# Editing an antibody against the exodeoxyribonuclease 7 small subunit

Target, the bacterial exodeoxyribonuclease 7 small subunit (residues unprefixed): MTEKTKRKEEPVGEPGSFEDAIERLETLVAGLESGEVPLEKSVKAFEEGQRLIAYCEKTLKAAEQALKQIAADADKALGNRDEPK

Starting antibody Fv (H: heavy, L: light, each numbered sequentially): VH: EVQLQQSGTVLARPGTSVKMSCKASGYVFTSSEMHWVKQRPGQGLEWIGSINTYVGVTNYKQKFKGKAKLTAVTSASTAYMEVNSLTNEDSAVYYCTRRRYSTGKSYWGQGTLVTVSA VL: DIQMTQTTSSLSASLGDRVTIGCRASQDISGKLNWYQQKPDGAVRLLIYYASNLHSGVPSRFSGSGSGTHFSLTISNLEQEDIGTYFCHQFYNLPYTFGSGTKLEIK

Co-folded model of the target and the binder:
């Protein structure tokens, strides 16, 4: 009767920000450095760490692109300034 | 709405163990750490440790290493704490609290009272 | 370990008063500090996160300020429901630590 087949595990949430990812990395590293982590969890932690690093790299690249756009907009505003705000 | 529902009051004898639960709802369970906090009667709050609910990696305050064991079952959105070798010093209310990374924004369970007596 | 110091263990004030509760960290914690209220029945709730941000649903008469090592919680226009114990909490470095608490009583 139940529609309850084995449900897939709830998806891992992405970090909400670069700062969230950094803190998640820091706490993973601290736990690993305790020296009492089974091999299976250590492997999973490395995989999670790689995912968080990739997120950080993507976020930093997006921030770099945004800064280039702000600089371009500022150059346009300085060259075309019509009146003060 | 974020909710943390903790298991009920425990009356335990010295030398035994207790395992208490914290069932989470209203957020992605694996997106936040679960923290555990101890409060003895009439005293302040003391951090026990935390668990990364996706990976299972834990961090403990030194005095609780070997005394408390944190686990999580992601398919049930539930975190657990087991406290072993109970003594009168372990009589306390134990809270679970979900803390968002970086902001520290947190939500608290209602607490589990553990009373250890002969 | 980072020690969090609340030198005032209890405070007695009247309805309508403005009270300030202090918290000092033993080192710079980059504003990674929360304020919690514990009601007499034991219920704990977040008031202020990251030193100065008011949590959703918390009355605006609560405010947080400070940076570096010195932080404060201010309750304006004290009400009966504000009775409880107030804790600061740092989430900057492991192990995370709480202040010893400041119990607020109404005269």
């Amino acid at each position: 009767m139940t529609e309850k087949t084995k449900r897939k595990e709830e998806p891992v949430g992405e970090p909400g920000s670069f700062e969230d990812a950094i803190e998640r990395l820091e706490t993973l590293v601290a736990g690993l450095e305790s020296g009492e982590v089974p091999l299976e969890k250590s492997v999973k932690a490395f995989e999670e760490g790689q995912r968080l690093i990739a997120y950080c790299e993507k976020t930093l690249k997006a921030a770099e692109q945004a800064l280039k756009q702000i600089a371009a907009d500022a150059d346009k505003a300085l060259g075309n300034r019509d009146e003060p705000k | 709405e974020v909710q943390l529902q903790q298991s009920g009051t425990v009356l335990a004898r010295p030398g035994t163990s207790v395992k208490m639960s914290c069932k989470a709802s209203g957020y992605v369970f694996t997106s936040s750490e679960m923290h555990w906090v101890k409060q003895r009667p009439g005293q302040g709050l003391e951090w026990i440790g935390s668990i990364n609910t996706y990976v299972g990696v834990t961090n403990y305050k030194q005095k609780f290493k070997g005394k408390a064991k944190l686990t999580a079952v992601t398919s049930a959105s539930t975190a657990y704490m087991e406290v072993n070798s109970l003594t009168n010093e372990d009589s306390a209310v134990y809270y679970c609290t979900r803390r968002r990374y970086s902001t520290g924004k947190s939500y608290w369970g209602q607490g589990t009272l553990v009373t250890v007596s002969a | 370990d980072i020690q969090m110091t609340q030198t005032t263990s209890s405070l007695s004030a009247s309805l309508g008063d403005r009270v300030t509760i202090g918290c000092r960290a033993s080192q710079d914690i980059s504003g990674k500090l929360n304020w919690y209220q514990q009601k007499p029945d034991g219920a704990v709730r977040l008031l202020i996160y990251y030193a100065s941000n008011l949590h959703s649903g918390v009355p605006s008469r609560f405010s947080g300020s400070g940076s570096g090592t010195h932080f404060s919680l201010t309750i304006s226009n004290l009400e009966q429901e504000d009775i409880g114990t107030y804790f600061c909490h740092q989430f900057y470095n492991l192990p995370y630590t709480f202040g010893s608490g400041t119990k607020l009583e109404i005269k």

All structures and binding effects here are predictions, so experiments might show something different.

## Design 1

In the starting design, our current lead, H:Val55 rests against Lys44, Ala45 and Glu48, and H:Val57 against Leu28 and Gly31. Is binding better after H:Val55Ser + H:Val57Ala, or not?

It is predicted to be far worse. The variant has no reliable pose, so its contacts are unknown. Shrinking both valines probably removes nonpolar packing against the target's helices.

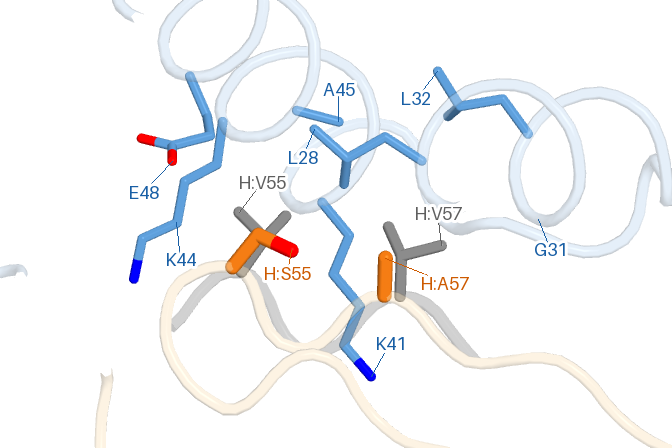
H:Val55Ser + H:Val57Ala overlaid on the lead's pose near Leu28 and Ala45, with old side chains gray, new ones orange and target residues blue. Here and below, any dashes link polar atoms that lie close in one sampled model; some don't hold up in repeat predictions, and the text doesn't count them.

## Design 2

H:Val28 grazes Pro11 and Gly13, while H:Tyr101 lies against Asp20, Glu23 and Arg24. Is H:Val28Pro + H:Tyr101Phe an improvement or a regression?

A regression in predicted binding, with no dependable structure. Proline may constrain the first heavy-chain loop, or the ring may suit its charged neighbours less without its hydroxyl.

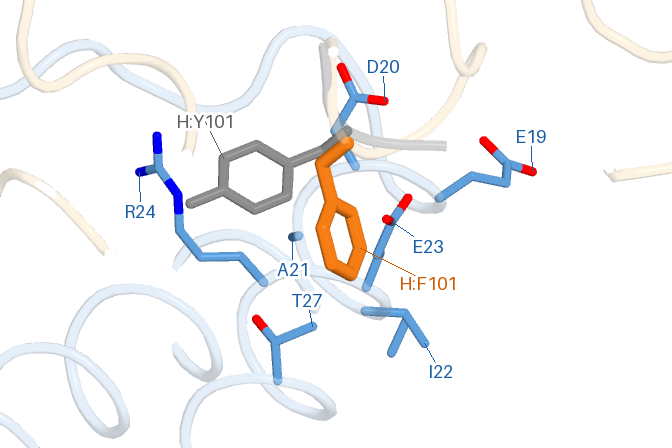
H:Tyr101Phe overlaid on the lead's pose near Asp20, Glu23 and Arg24.

## Design 3

H:Tyr54 contacts Val12, Lys44 and Glu48, and H:Gly56 brushes Lys41. H:Ser102 touches Glu19 and Asp20, its backbone hydrogen-bonding to Glu23. Would dropping H:Tyr54Thr + H:Gly56Leu + H:Ser102Gln mean missing a better binder?

No, computed binding declines sharply. The new contacts are uncertain, but threonine probably cannot span the surface that the tyrosine ring covers. The other edits may also contribute.

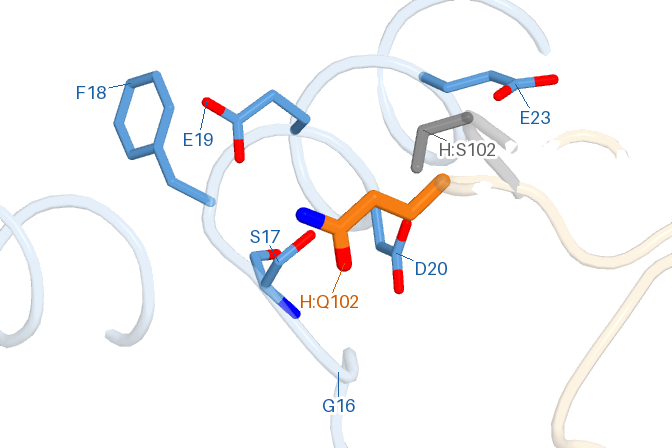
H:Ser102Gln overlaid on the lead's pose near Glu19, Asp20 and Glu23.

## Design 4

H:Asn59 touches Ala30 and hydrogen-bonds to the backbone of Thr27 and Gly31. H:Tyr54 lies against Lys44, and H:Ser102 against Asp20. Does H:Tyr54Leu + H:Asn59Tyr + H:Ser102Phe bind better, or not?

It is expected to bind much worse and cannot be placed reliably. Losing the asparagine's hydrogen bonds, removing the H:Tyr54 ring and pushing phenylalanine against acidic residues are all plausible costs.

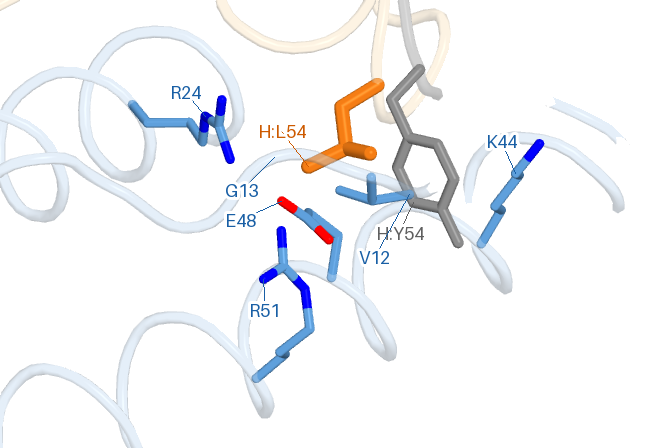
H:Tyr54Leu overlaid on the lead's pose near Val12, Lys44 and Glu48.

## Design 5

H:Ser32 makes no lasting target contact, whereas H:Val55 meets Ala45 and H:Ser102 meets Glu19 and Asp20. Does H:Ser32Thr + H:Val55Leu + H:Ser102Ala improve on the current lead or fall behind?

It falls behind in modelled binding, and its pose is unresolved. Leucine is still nonpolar, so shape may matter at H:55, although the serine edits could equally be responsible.

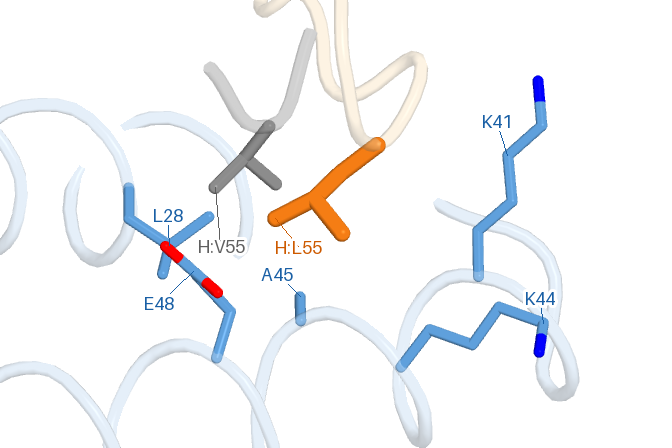
H:Val55Leu beside Lys44, Ala45 and Glu48.

## Design 6

H:Val28 only skims Pro11 and Gly13, and neither L:His55 nor L:Tyr92 steadily touches the target. Would we lose a better binder by discarding H:Val28Phe + L:His55Gln + L:Tyr92Phe?

No, predicted binding falls steeply. No trustworthy pose emerges, and the sparse original contacts do not explain so large a loss.

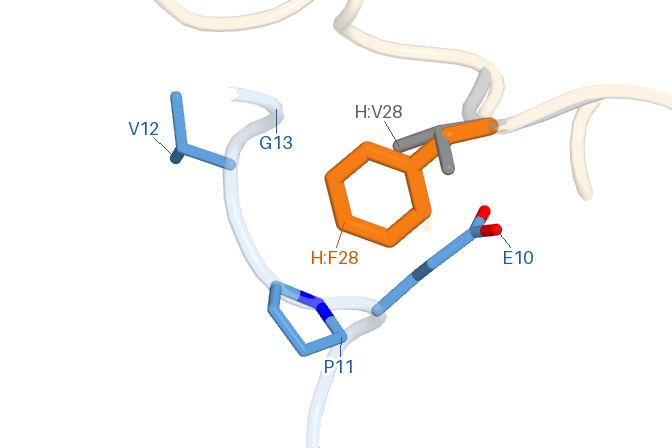
H:Val28Phe overlaid on the lead's pose near Pro11 and Gly13.

## Design 7

H:Glu33 presses against Thr27 and hydrogen-bonds to it, while H:Tyr27 has no consistent target partner. Is binding better after H:Tyr27Val + H:Glu33Phe?

No, it is computed to be far worse, with the geometry left uncertain. Phenylalanine cannot replace glutamate's hydrogen bond, which may account for the loss. Removing the tyrosine could also disturb its loop.

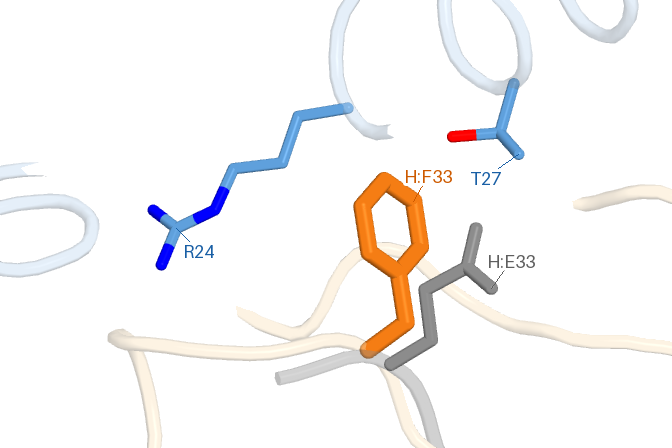
H:Glu33Phe beside Arg24 and Thr27.

## Design 8

H:Val55 sits against Lys44, Ala45 and Glu48. H:Val28 lightly touches Pro11 and Gly13, as L:Leu94 does Ala30. Is H:Val28Arg + H:Val55Trp + L:Leu94Val a step forward or back?

A step back in predicted binding. There is no clear pose to inspect. Tryptophan may be too bulky for the valine's place, though its effect is not isolated.

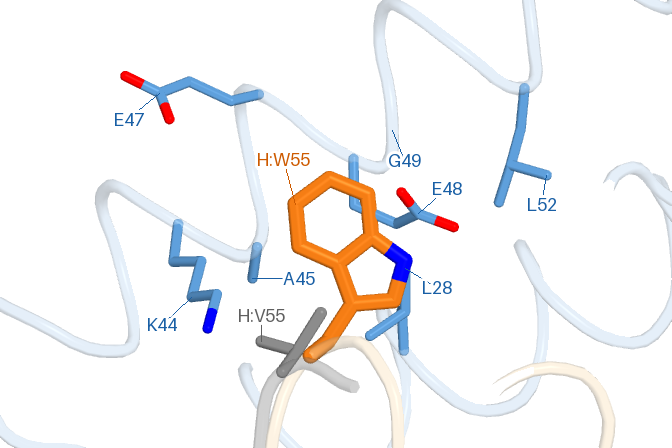
H:Val55Trp overlaid on the lead's pose near Lys44, Ala45 and Glu48.

## Design 9

H:Tyr101 covers Asp20, Glu23 and Arg24, while H:Phe29 has no regular contact with the target. Would skipping H:Phe29Asn + H:Tyr101Asn cost us a better binder?

No, expected binding declines, and the new contacts cannot be assigned. Asparagine may be too short to make up for the tyrosine's packing. A phenylalanine at H:29 also commonly supports its loop from within, so that loss could matter.

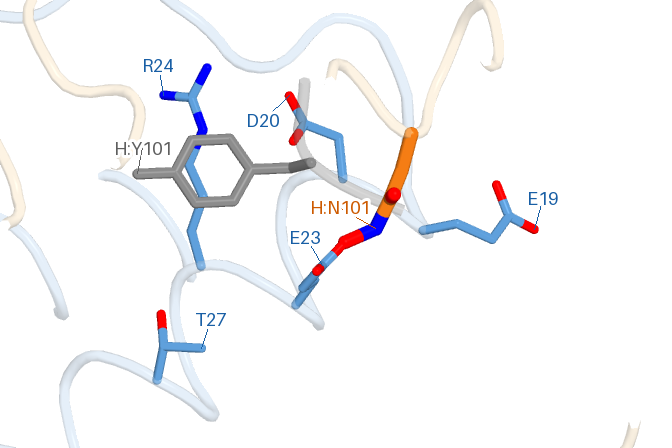
H:Tyr101Asn beside Asp20, Glu23 and Arg24.

## Design 10

H:Val55 nestles against Lys44, Ala45 and Glu48, and L:Tyr96 just reaches Glu23 and Thr27. Is binding stronger with H:Val55Thr + L:Tyr96Trp, or not?

It is predicted to be much weaker, with no settled pose. Threonine is shaped like valine but trades a methyl for a hydroxyl, so polarity may be unwelcome here. Crowding by tryptophan is another possibility.

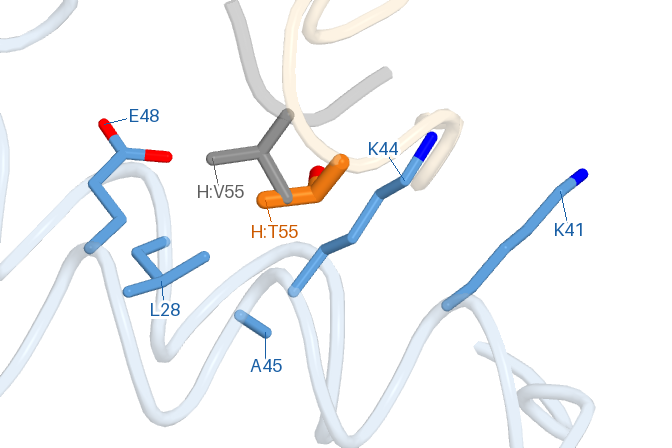
H:Val55Thr beside Lys44, Ala45 and Glu48.

## Design 11

Together, H:Tyr101 and H:Ser102 cover Glu19, Asp20, Glu23 and Arg24. Is H:Tyr101Thr + H:Ser102Thr an improvement or a regression?

A regression in computed binding. The arrangement is uncertain, but two short, branched side chains may restrict the loop without replacing the ring's reach.

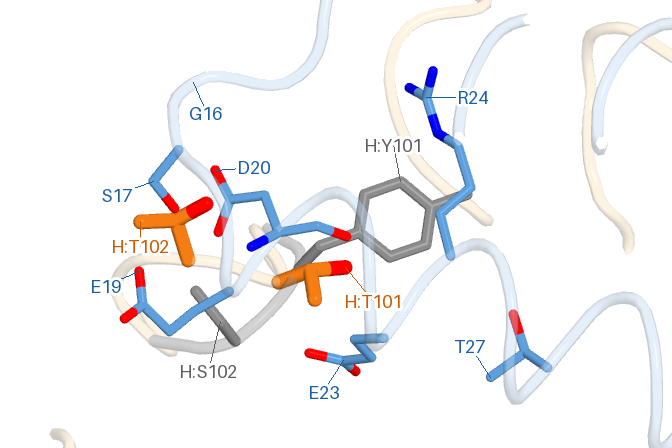
H:Tyr101Thr + H:Ser102Thr overlaid on the lead's pose near Glu19, Asp20, Glu23 and Arg24.

## Design 12

H:Gly56 makes only glancing contact with Lys41, as H:Arg100 does with Asp20. Would dropping H:Gly56Glu + H:Arg100Gly mean missing a better binder?

Yes, it is predicted to bind better, and both edits pass into the current lead. H:Glu56 lies against Lys41 and forms a salt bridge with it, while H:Gly100 has no steady partner. Elsewhere, L:Leu94 gains contact with Thr27, and the backbone hydrogen bonds from H:Ser31 to Arg24 and from H:Ser102 to Glu23 disappear.

The new charge pair is a likely benefit, but glycine may also help by freeing the third heavy-chain loop, so neither edit earns sole credit.

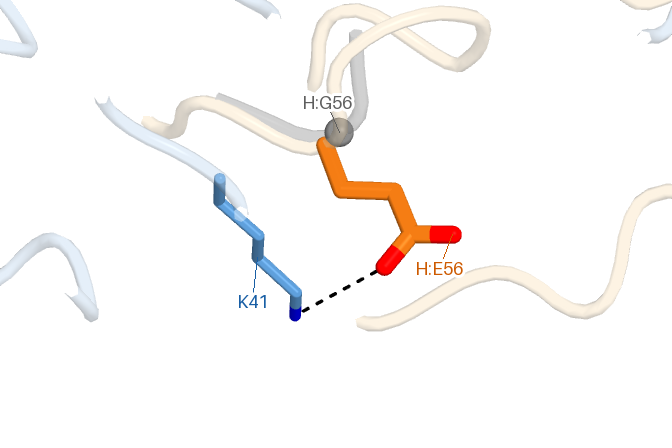
H:Gly56Glu beside Lys41.

## Design 13

H:Val55 still contacts Lys44, Ala45 and Glu48, while L:Ile29 makes no persistent target contact. Is binding better after H:Val55Asn + L:Ile29Val, or not?

It is modelled as far worse than the current lead's, without a credible pose. A polar amide probably suits the alanine and the carbon stems of lysine and glutamate poorly, echoing the serine and threonine designs.

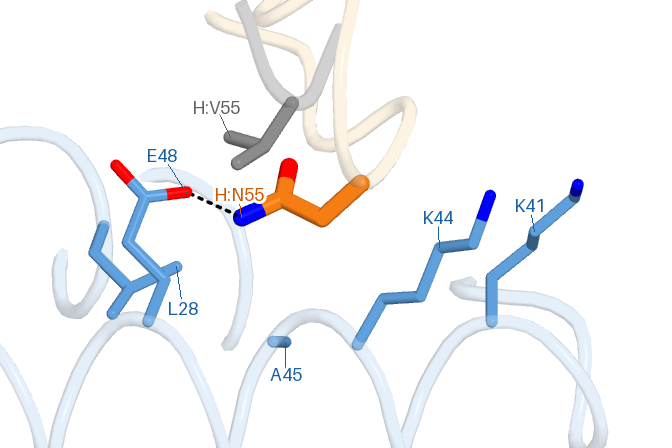
H:Val55Asn beside Lys44, Ala45 and Glu48.

## Design 14

H:Glu33 hydrogen-bonds to Thr27, and H:Val57 leans on Leu28 and Gly31. Is H:Glu33Gln + H:Val57Gln a gain or a loss for binding?

A large predicted loss, with the contacts undetermined. Glutamine could still hydrogen-bond at H:33, which casts suspicion on putting a longer, polar side chain against Leu28. The missing negative charge may matter too.

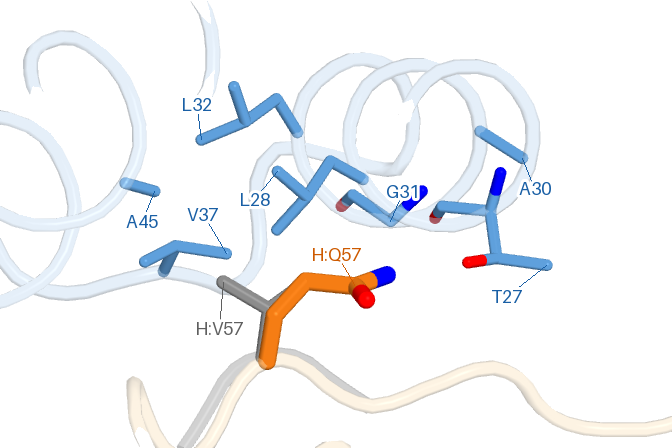
H:Val57Gln overlaid on the lead's pose near Leu28, Gly31 and Val37.

## Design 15

H:Tyr101 rests on Asp20, Glu23 and Arg24, H:Thr103 has no stable target contact, and L:Tyr96 now hydrogen-bonds to Glu23. Would leaving out H:Tyr101Gln + H:Thr103Tyr + L:Tyr96Phe mean missing a better binder?

Yes, predicted binding is far better, and this becomes the current lead. H:Gln101 reaches a target loop, touching Pro15 and hydrogen-bonding to the backbone of Glu14 and Gly16. It also bonds to Arg24. H:Tyr103 lies against Glu19, and both new heavy-chain residues hydrogen-bond to Asp20 through their backbones.

Lacking the hydroxyl, L:Phe96 merely brushes Glu23. H:Ser31 regains its bond to Arg24, and H:Glu33 now touches Arg24 but sits near the like-charged Glu23.

Glutamine's amide can both donate and accept hydrogen bonds, and it extends farther than asparagine or threonine. The resulting network plausibly outweighs the lost bond and the repulsion, though the three edits cannot be separated.

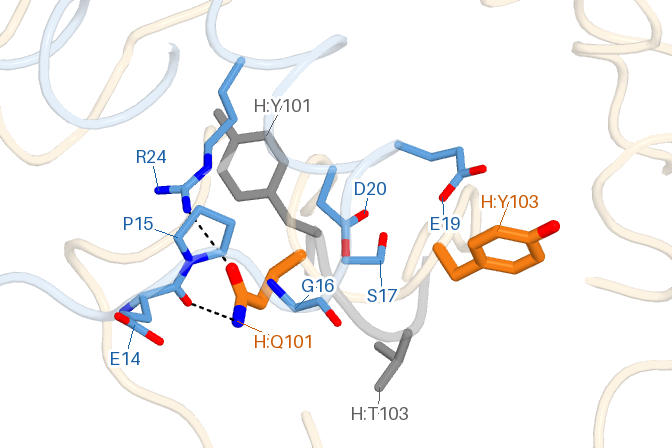
H:Tyr101Gln + H:Thr103Tyr beside Glu14, Pro15, Gly16, Glu19, Asp20 and Arg24.

## What this target wants from a binder

Design 15 is the best overall, carrying H:Gly56Glu + H:Arg100Gly + H:Tyr101Gln + H:Thr103Tyr + L:Tyr96Phe. It is predicted to bind far better than the start, with moderate confidence in its interface.

Final sequence: VH: EVQLQQSGTVLARPGTSVKMSCKASGYVFTSSEMHWVKQRPGQGLEWIGSINTYVEVTNYKQKFKGKAKLTAVTSASTAYMEVNSLTNEDSAVYYCTRRGQSYGKSYWGQGTLVTVSA VL: DIQMTQTTSSLSASLGDRVTIGCRASQDISGKLNWYQQKPDGAVRLLIYYASNLHSGVPSRFSGSGSGTHFSLTISNLEQEDIGTYFCHQFYNLPFTFGSGTKLEIK

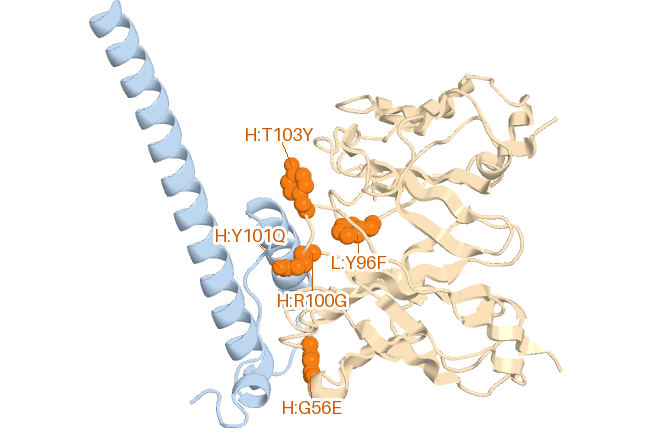
The final complex, with the target pale blue, the binder pale orange and side chains that differ from the start as orange spheres.

The predictions favor an interface carried mainly by the heavy chain. Its second loop offers an aromatic ring at H:54, compact nonpolar valines at H:55 and H:57, an acid at H:56 to pair with Lys41, and an amide at H:59 to bond with the target's backbone. In the first loop, H:Thr30, H:Ser31 and H:Glu33 supply hydrogen bonds to Pro11, Arg24 and Thr27, respectively.

In the third loop, the favored combination is H:Arg99 paired with Glu23, glycine at H:100, a long amide at H:101, serine at H:102 and a ring at H:103.

Since every design combines edits, the cautions are tentative. The predictions argue against polar or larger replacements for the two valines, removing the H:Tyr54 ring, short side chains at H:101, and aromatic residues in place of H:Glu33 or H:Asn59.